# Reading a nanobody interface, mutation by mutation

The target is a DUF5615 domain-containing protein from the Bacteroidota/Chlorobiota group, possibly a single domain of the full protein.

Target sequence: MTVLLDHDVPHSLRSEFPEGCEVVTAGYQGWADLDDAELLSKAEEEFETFVTLDTSLVHQQNVAPHNLGVVVIDVHPIVPDALKRHMGKVNSALSLAAEEKKTVVVSEDGISLLPS

The binder is a 126-residue nanobody, starting from this sequence: DVQLVESGGGLVQAGGSLRVSCAASGRTSSVLGMGWFRQAPGKEREFVAAITLYDGSTYYADSVKGRFTISRDSAKNTVYLQMNSLKPEDTAVYYCAAAVNVRESEIGSPELYDYWGQGTQVTVSS

Here is the predicted structure of the unmutated complex.
């Protein structure tokens, strides 16, 4: 599975992804300064999934393409140790988002698949 | 497009044990929680136990804590309810339920669950 991490995702989370994942950051791709629409359009071309901390995407739902799953991590505080405690949920959400080609939100309280 | 089939119900004496199973089929990869509810004649359906499939956390109604254990197989398509120290008040139809979206604070609410089995009868005689 190919995974693009938004620039707001701590790089230390890369090691928390399953061995079968190829995890690349938006910074490594040179995409850190793209707006949301441009970033998602490019991500769809090269990646199966996209992971972000940007909860504003929950309301925009502008990923119409059939080929990109999106995981939004809505866990606080936004620090590596707190985020790592929820990586079990994030990895389950990643699989679901990839299969459904939809947005999945991970919170402290659980996982939600957003309607398309 | 998820089907749930319960099995393993039957008649057992008070103090005995019974294990019920729920086999899931169809698009099971989207299922993130599974649970057991029960309904006795003339009563409302009540929560028994649940498991979150993404981390294996388990939840129990107070009336069954310490006596019942929910578990899953390594393939994650089958969930079990091991019922020990059974009492006549455990007599009910036991329903398996599955949830696509999980809110852990609502795990005991029937409204969380999208798919339901047909039920299996458990009868505990004194």

The target's site combines a helical face (G88, K89, S92, L96, E99, E100), a loop (E108, D109, G110) and a strand (I111, L113). Numbering runs sequentially along each chain and follows no antibody scheme. Every complex here is modeled, and every binding outcome is a prediction drawn from those models, not a measurement.

Each candidate is made from the incumbent, the best design so far, and compared with it. The starting nanobody is the first incumbent.

## 1. E104→P

What does E104→P, in the binder's CDR3, do to binding?

Prediction: The candidate is expected to bind far worse and is dropped. Binder E104 rests against target D109 and hydrogen-bonds to it through the backbone, despite their like charges. The proline variant cannot be placed reliably. Proline lacks an amide hydrogen and restricts the backbone, so it plausibly disrupts that pairing.

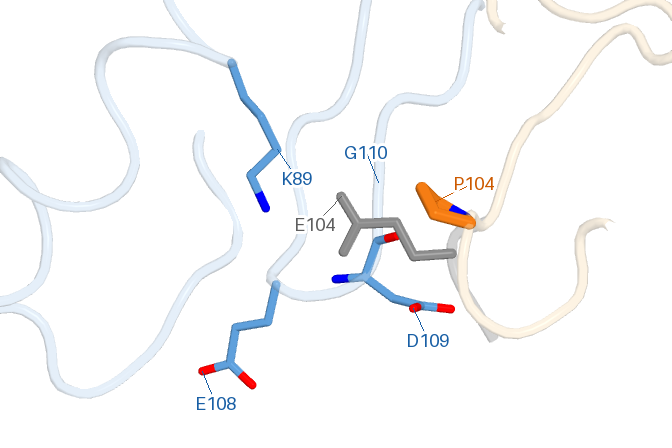
E104→P near target K89, E108, D109 and G110, with the old side chain gray, the new one orange and target residues blue. Throughout, dashed lines are the polar contacts of just the one model drawn; some don't hold up in repeat predictions, and the text doesn't count them.

## 2. S30→Y/V102→A

How does the binder fare with S30→Y/V102→A, in CDR1 and CDR3?

Prediction: This pair is expected to hurt, and the incumbent stays. Binder S30 only grazes target L96 and E100, while binder V102 pairs backbones with target I111. The new pose is uncertain. Tyrosine may be too bulky, or alanine may hold a strand-like shape less well than valine; the effects cannot be separated.

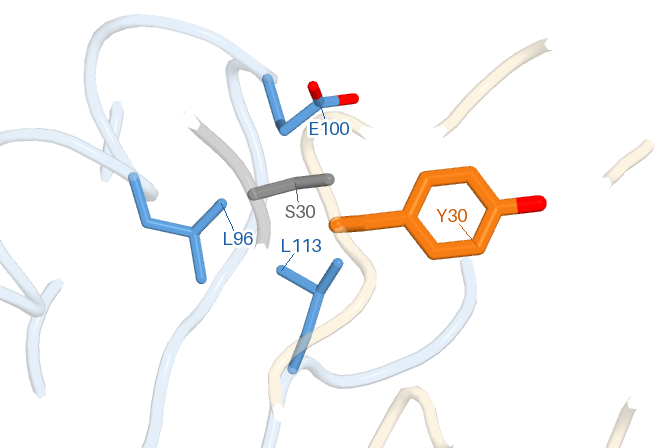
S30→Y beside target L96, E100 and L113.

## 3. E104→A

What if the binder takes E104→A?

Prediction: Modeled binding is about the same, so the mutation is not kept. Alanine preserves the backbone hydrogen bonds to target D109, shedding both the packing and the charge repulsion. Set beside proline, this suggests that the backbone matters more here than the glutamate side chain.

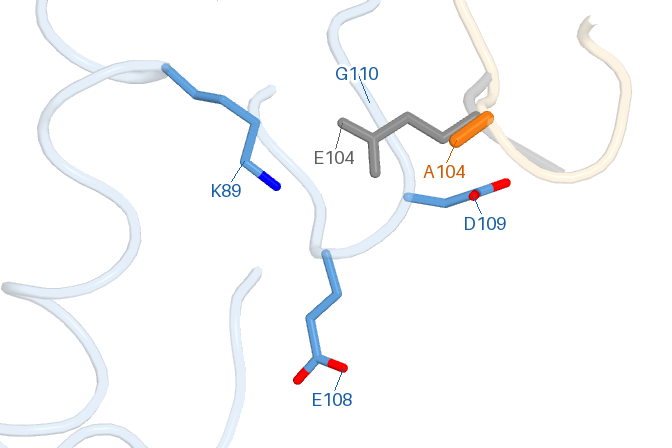
E104→A with target K89, E108, D109 and G110.

## 4. N101→K

Does N101→K, also in CDR3, help or hurt?

Prediction: The lysine candidate is predicted to bind worse and is set aside. Binder N101 lies against target S112 and hydrogen-bonds to the backbone of target L113. With lysine, no dependable pose emerges. A long, charged side chain may be hard to accommodate so close to the target strand.

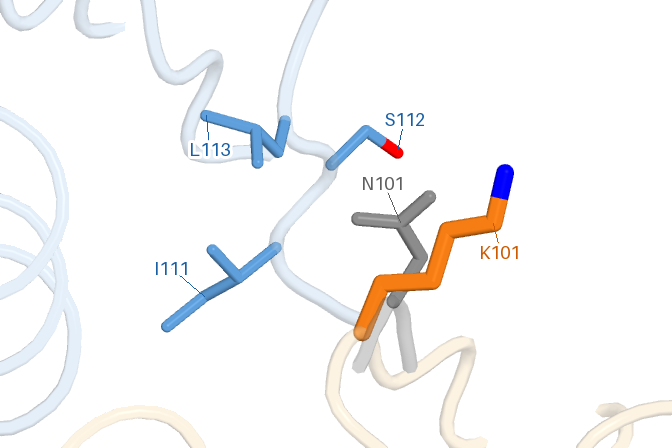
N101→K next to target I111, S112 and L113.

## 5. Y54→V/S105→G

What follows from Y54→V/S105→G, in CDR2 and CDR3?

Prediction: Expected binding falls sharply, and neither mutation is kept. Binder Y54 sits against target K89 and I111, and binder S105 hydrogen-bonds to target D109 through both backbone and side chain. The candidate's placement is unresolved. Losing the ring, the serine hydroxyl or both could be responsible.

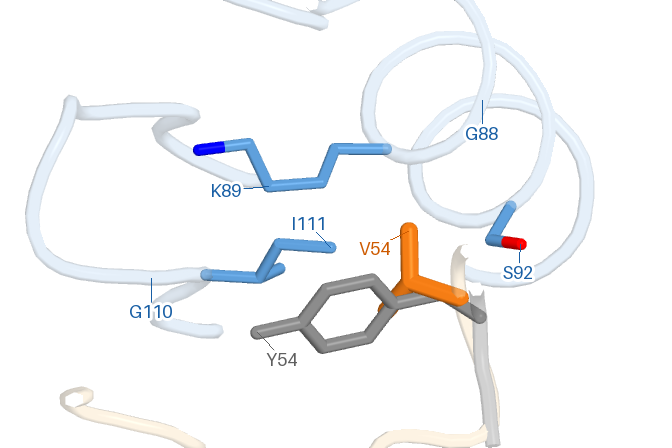
Y54→V among target G88, K89, S92, G110 and I111.

## 6. R27→I/Y54→W

How does R27→I/Y54→W, in CDR1 and CDR2, compare?

Prediction: It is predicted to bind worse than the incumbent, which remains. Binder R27 forms a salt bridge with target E100 that isoleucine cannot make. Tryptophan is aromatic but may not fit tyrosine's place against target K89 and I111. Without a trustworthy pose, both explanations remain guesses.

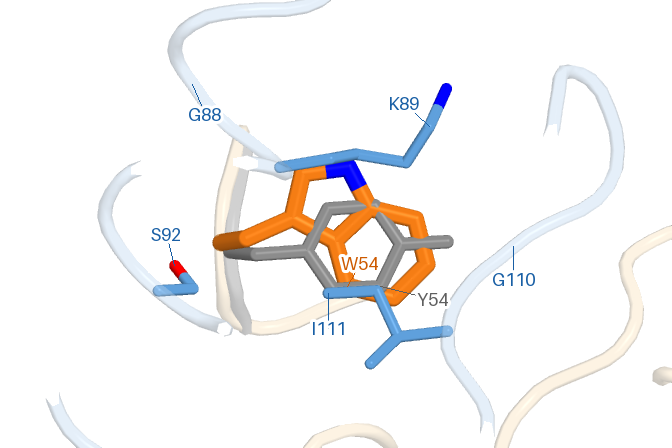
Y54→W laid onto the earlier design's pose, with target G88, K89, S92, G110 and I111.

## 7. N101→K/R103→I

What happens when the binder's CDR3 carries N101→K/R103→I?

Prediction: The combination is expected to hurt and is discarded. Binder R103 only brushes target D109, while lysine again displaces the asparagine that contacts target S112 and L113. The model settles on no clear arrangement. Since N101→K is unfavorable alone, we learn only that isoleucine does not rescue it.

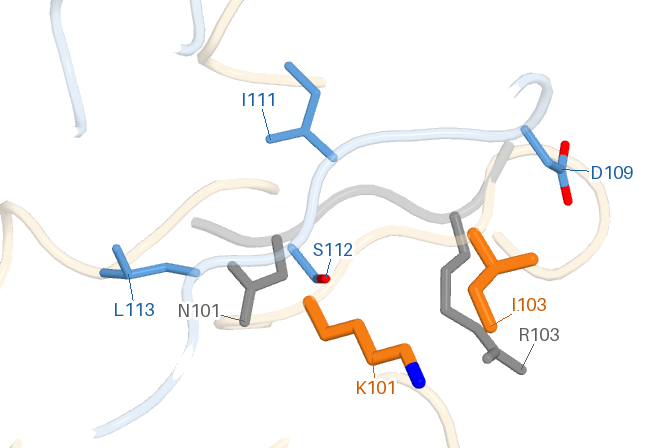
N101→K/R103→I with target D109, I111, S112 and L113.

## 8. R103→Y/E104→S

And the neighboring CDR3 mutations R103→Y/E104→S?

Prediction: This candidate is predicted to bind much worse and goes no further. Both binder positions face target D109, arginine loosely and glutamate through backbone hydrogen bonds; the new contacts cannot be read with confidence. Alanine's tolerance at 104 casts suspicion on the bulky tyrosine, but neither mutation is tested alone.

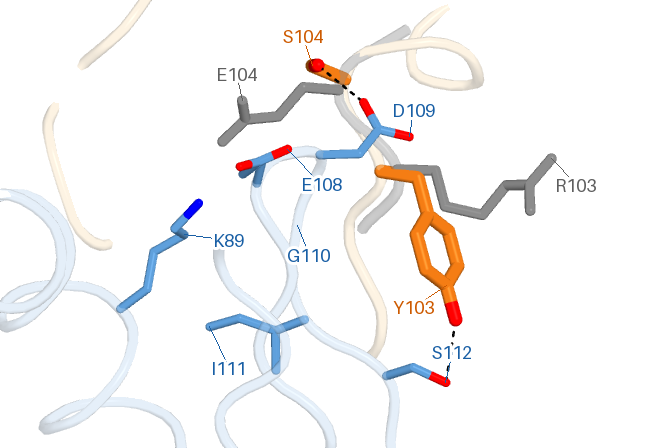
R103→Y/E104→S near target K89, E108, D109, G110, I111 and S112.

## 9. R27→Y/Y54→I

Where does R27→Y/Y54→I leave the binder?

Prediction: A large loss is expected, so the incumbent holds. Tyrosine at 27 has no positive charge to offer target E100, and isoleucine at 54 lacks the flat ring that meets target K89 and I111. Either could matter, and the pose is too doubtful to say which.

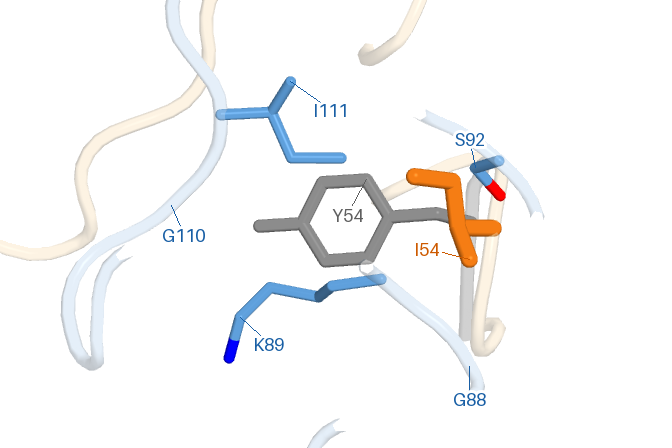
Y54→I laid onto the earlier design's pose, beside target G88, K89, S92, G110 and I111.

## 10. G33→A

What does G33→A do in the binder's CDR1?

Prediction: Computed binding is essentially unchanged, and glycine stays. Neither residue makes a lasting contact with the target, so the added methyl group appears tolerated but has nothing to engage.

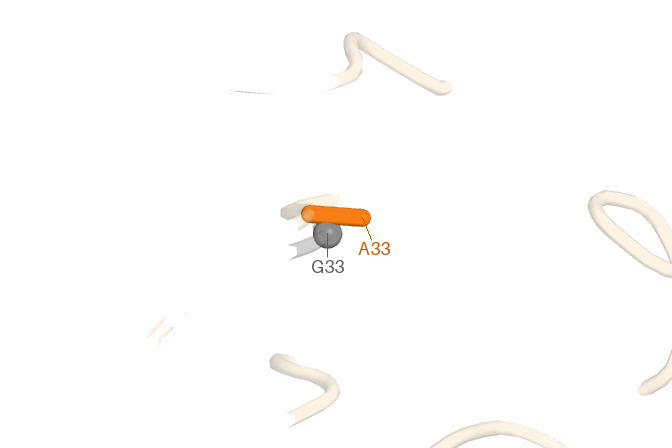
G33→A, with no target residue close enough to be drawn.

## 11. S30→I/R103→S

What should we expect from S30→I/R103→S, in CDR1 and CDR3?

Prediction: The candidate is predicted to bind better and becomes the incumbent. Binder I30 packs against target E100, which serine only skimmed. Binder S103 hydrogen-bonds to target D109, which arginine hardly reached, and binder E104 no longer holds its charge close to that aspartate.

A short hydroxyl side chain can evidently meet a carboxylate more closely than a long, oppositely charged one. Either mutation, or both, may supply the gain.

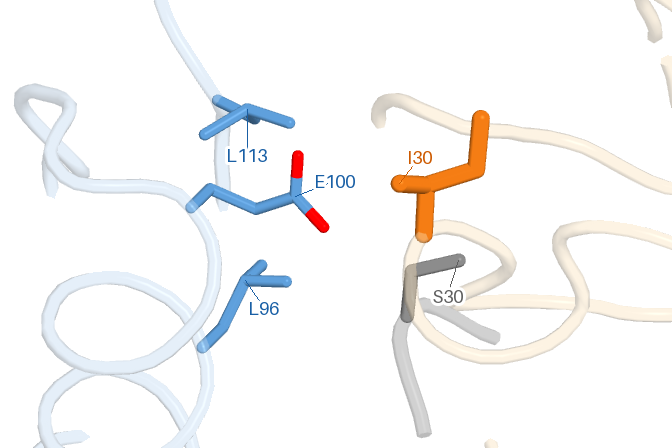
S30→I alongside target L96, E100 and L113.

## 12. L32→I/Y54→E

How does this incumbent respond to L32→I/Y54→E, in CDR1 and CDR2?

Prediction: The pair is expected to hurt badly and is rejected. Binder L32 and Y54 both lean on target I111, and Y54 also meets target K89. No convincing pose survives the changes. Glutamate might complement the lysine, but it would put a charge beside hydrophobic I111; isoleucine's different branching could also disturb the fit.

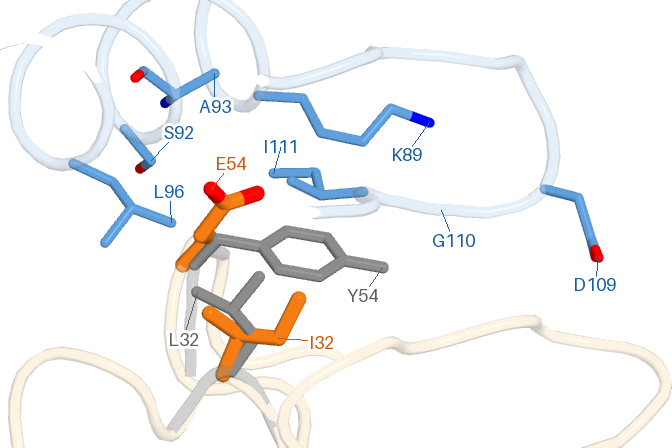
L32→I/Y54→E laid onto the earlier design's pose, with target K89, S92, A93, L96, D109, G110 and I111.

## 13. L32→F/N101→G

What comes of L32→F/N101→G, in CDR1 and CDR3?

Prediction: Together they are expected to help, and this candidate takes over as incumbent. Binder F32 reaches target S92 and L96 as well as I111. Binder G101 gives up asparagine's contacts with target S112 and L113, and only grazes I111.

Elsewhere, binder R27 gains a salt bridge to target E99, binder I30 shifts from target E100 to E99, and binder V100 settles against target L96. The interface seems to reseat, though this comparison cannot say which mutation drives it.

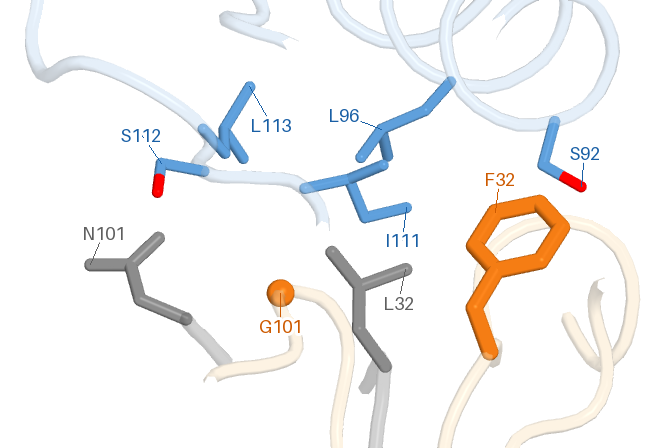
L32→F/N101→G with target S92, L96, I111, S112 and L113.

## 14. F32→L/V100→T

How does F32→L/V100→T, in the same two loops, compare?

Prediction: The candidate is predicted to bind about as well as the incumbent, which stays. Binder L32 retains contact with target L96 and I111 but loses S92. Binder T100 only brushes target L96 and L113, whereas valine packed against L96. An even result could mean two neutral mutations or two that cancel.

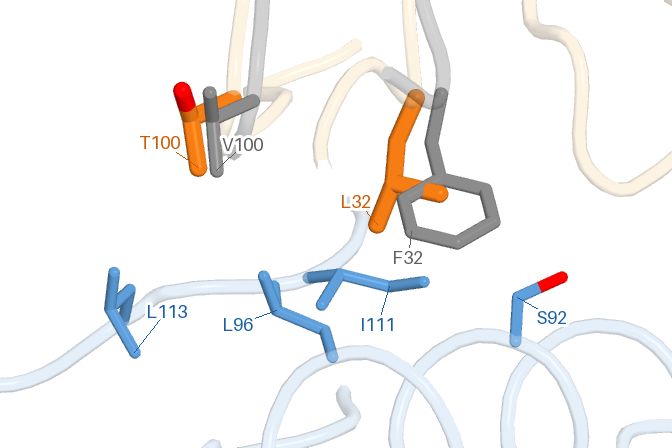
F32→L/V100→T near target S92, L96, I111 and L113.

## 15. F32→L

What does the binder's F32→L do alone?

Prediction: It is expected to help, giving a new incumbent. Leucine packs only against target I111, while phenylalanine also reached S92 and L96, so the contacts do not explain the gain.

The comparisons teach more. This design differs from candidate 11 only by N101→G, which credits glycine with that predicted improvement. Perhaps removing the side chain lets the loop settle, consistent with lysine's poor showing. It differs from candidate 14 only at binder position 100, suggesting that polar threonine suits target L96 less well than valine.

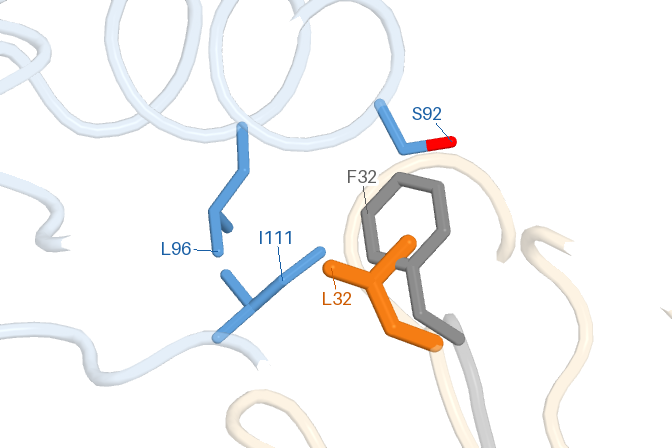
F32→L beside target S92, L96 and I111.

## 16. S29→Q/Y54→S

What is the effect of S29→Q/Y54→S, in CDR1 and CDR2?

Prediction: Modeled binding is far worse, and the incumbent stands. Binder Q29 keeps serine's hydrogen bond to target E99 and adds packing there. Binder S54 loses tyrosine's hold on target K89 and I111, merely skimming S92.

Binder I30, V100 and V102 gain packing on target E100, L113 and G110, respectively, while binder E104 loses its packing on target D109. The missing ring is the likelier cause of the decline, though it is not isolated.

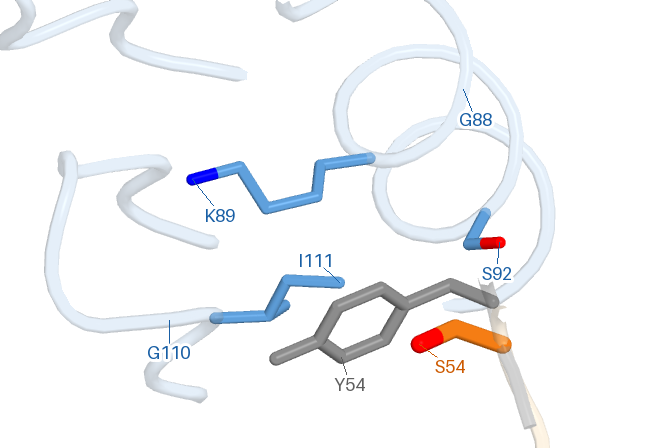
Y54→S among target G88, K89, S92, G110 and I111.

## What this target wants

The best design is candidate 15, carrying S30→I/N101→G/R103→S. It is predicted to bind far better than the starting nanobody, with a confidently modeled interface.

Final sequence: DVQLVESGGGLVQAGGSLRVSCAASGRTSIVLGMGWFRQAPGKEREFVAAITLYDGSTYYADSVKGRFTISRDSAKNTVYLQMNSLKPEDTAVYYCAAAVGVSESEIGSPELYDYWGQGTQVTVSS

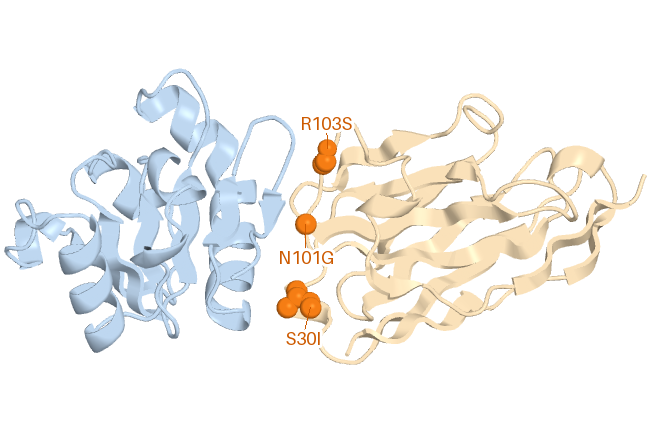
The whole final complex, with the target pale blue, the binder pale orange and side chains that differ from the start as orange spheres.

Along the helical face, the predictions favor a positive binder R27 for target E99 and E100, with binder S29 hydrogen-bonding to E99. Medium-sized hydrophobic side chains cover the nonpolar patch: binder I30 and V100 on target L96, and binder L32 on target I111. Binder Y54 spans target K89 and I111; every candidate replacing it fares worse, although each carries a second mutation.

In CDR3, the predictions favor glycine at 101 and backbone pairing from binder V102 and E104 to target I111 and D109. The small hydroxyl side chains of binder S103 and S105 complete the hold on D109.

They argue against proline at binder position 104 and lysine at 101, and more mildly against phenylalanine at 32 and threonine at 100. On this surface, a residue that touches more of the target is not necessarily predicted to bind it better.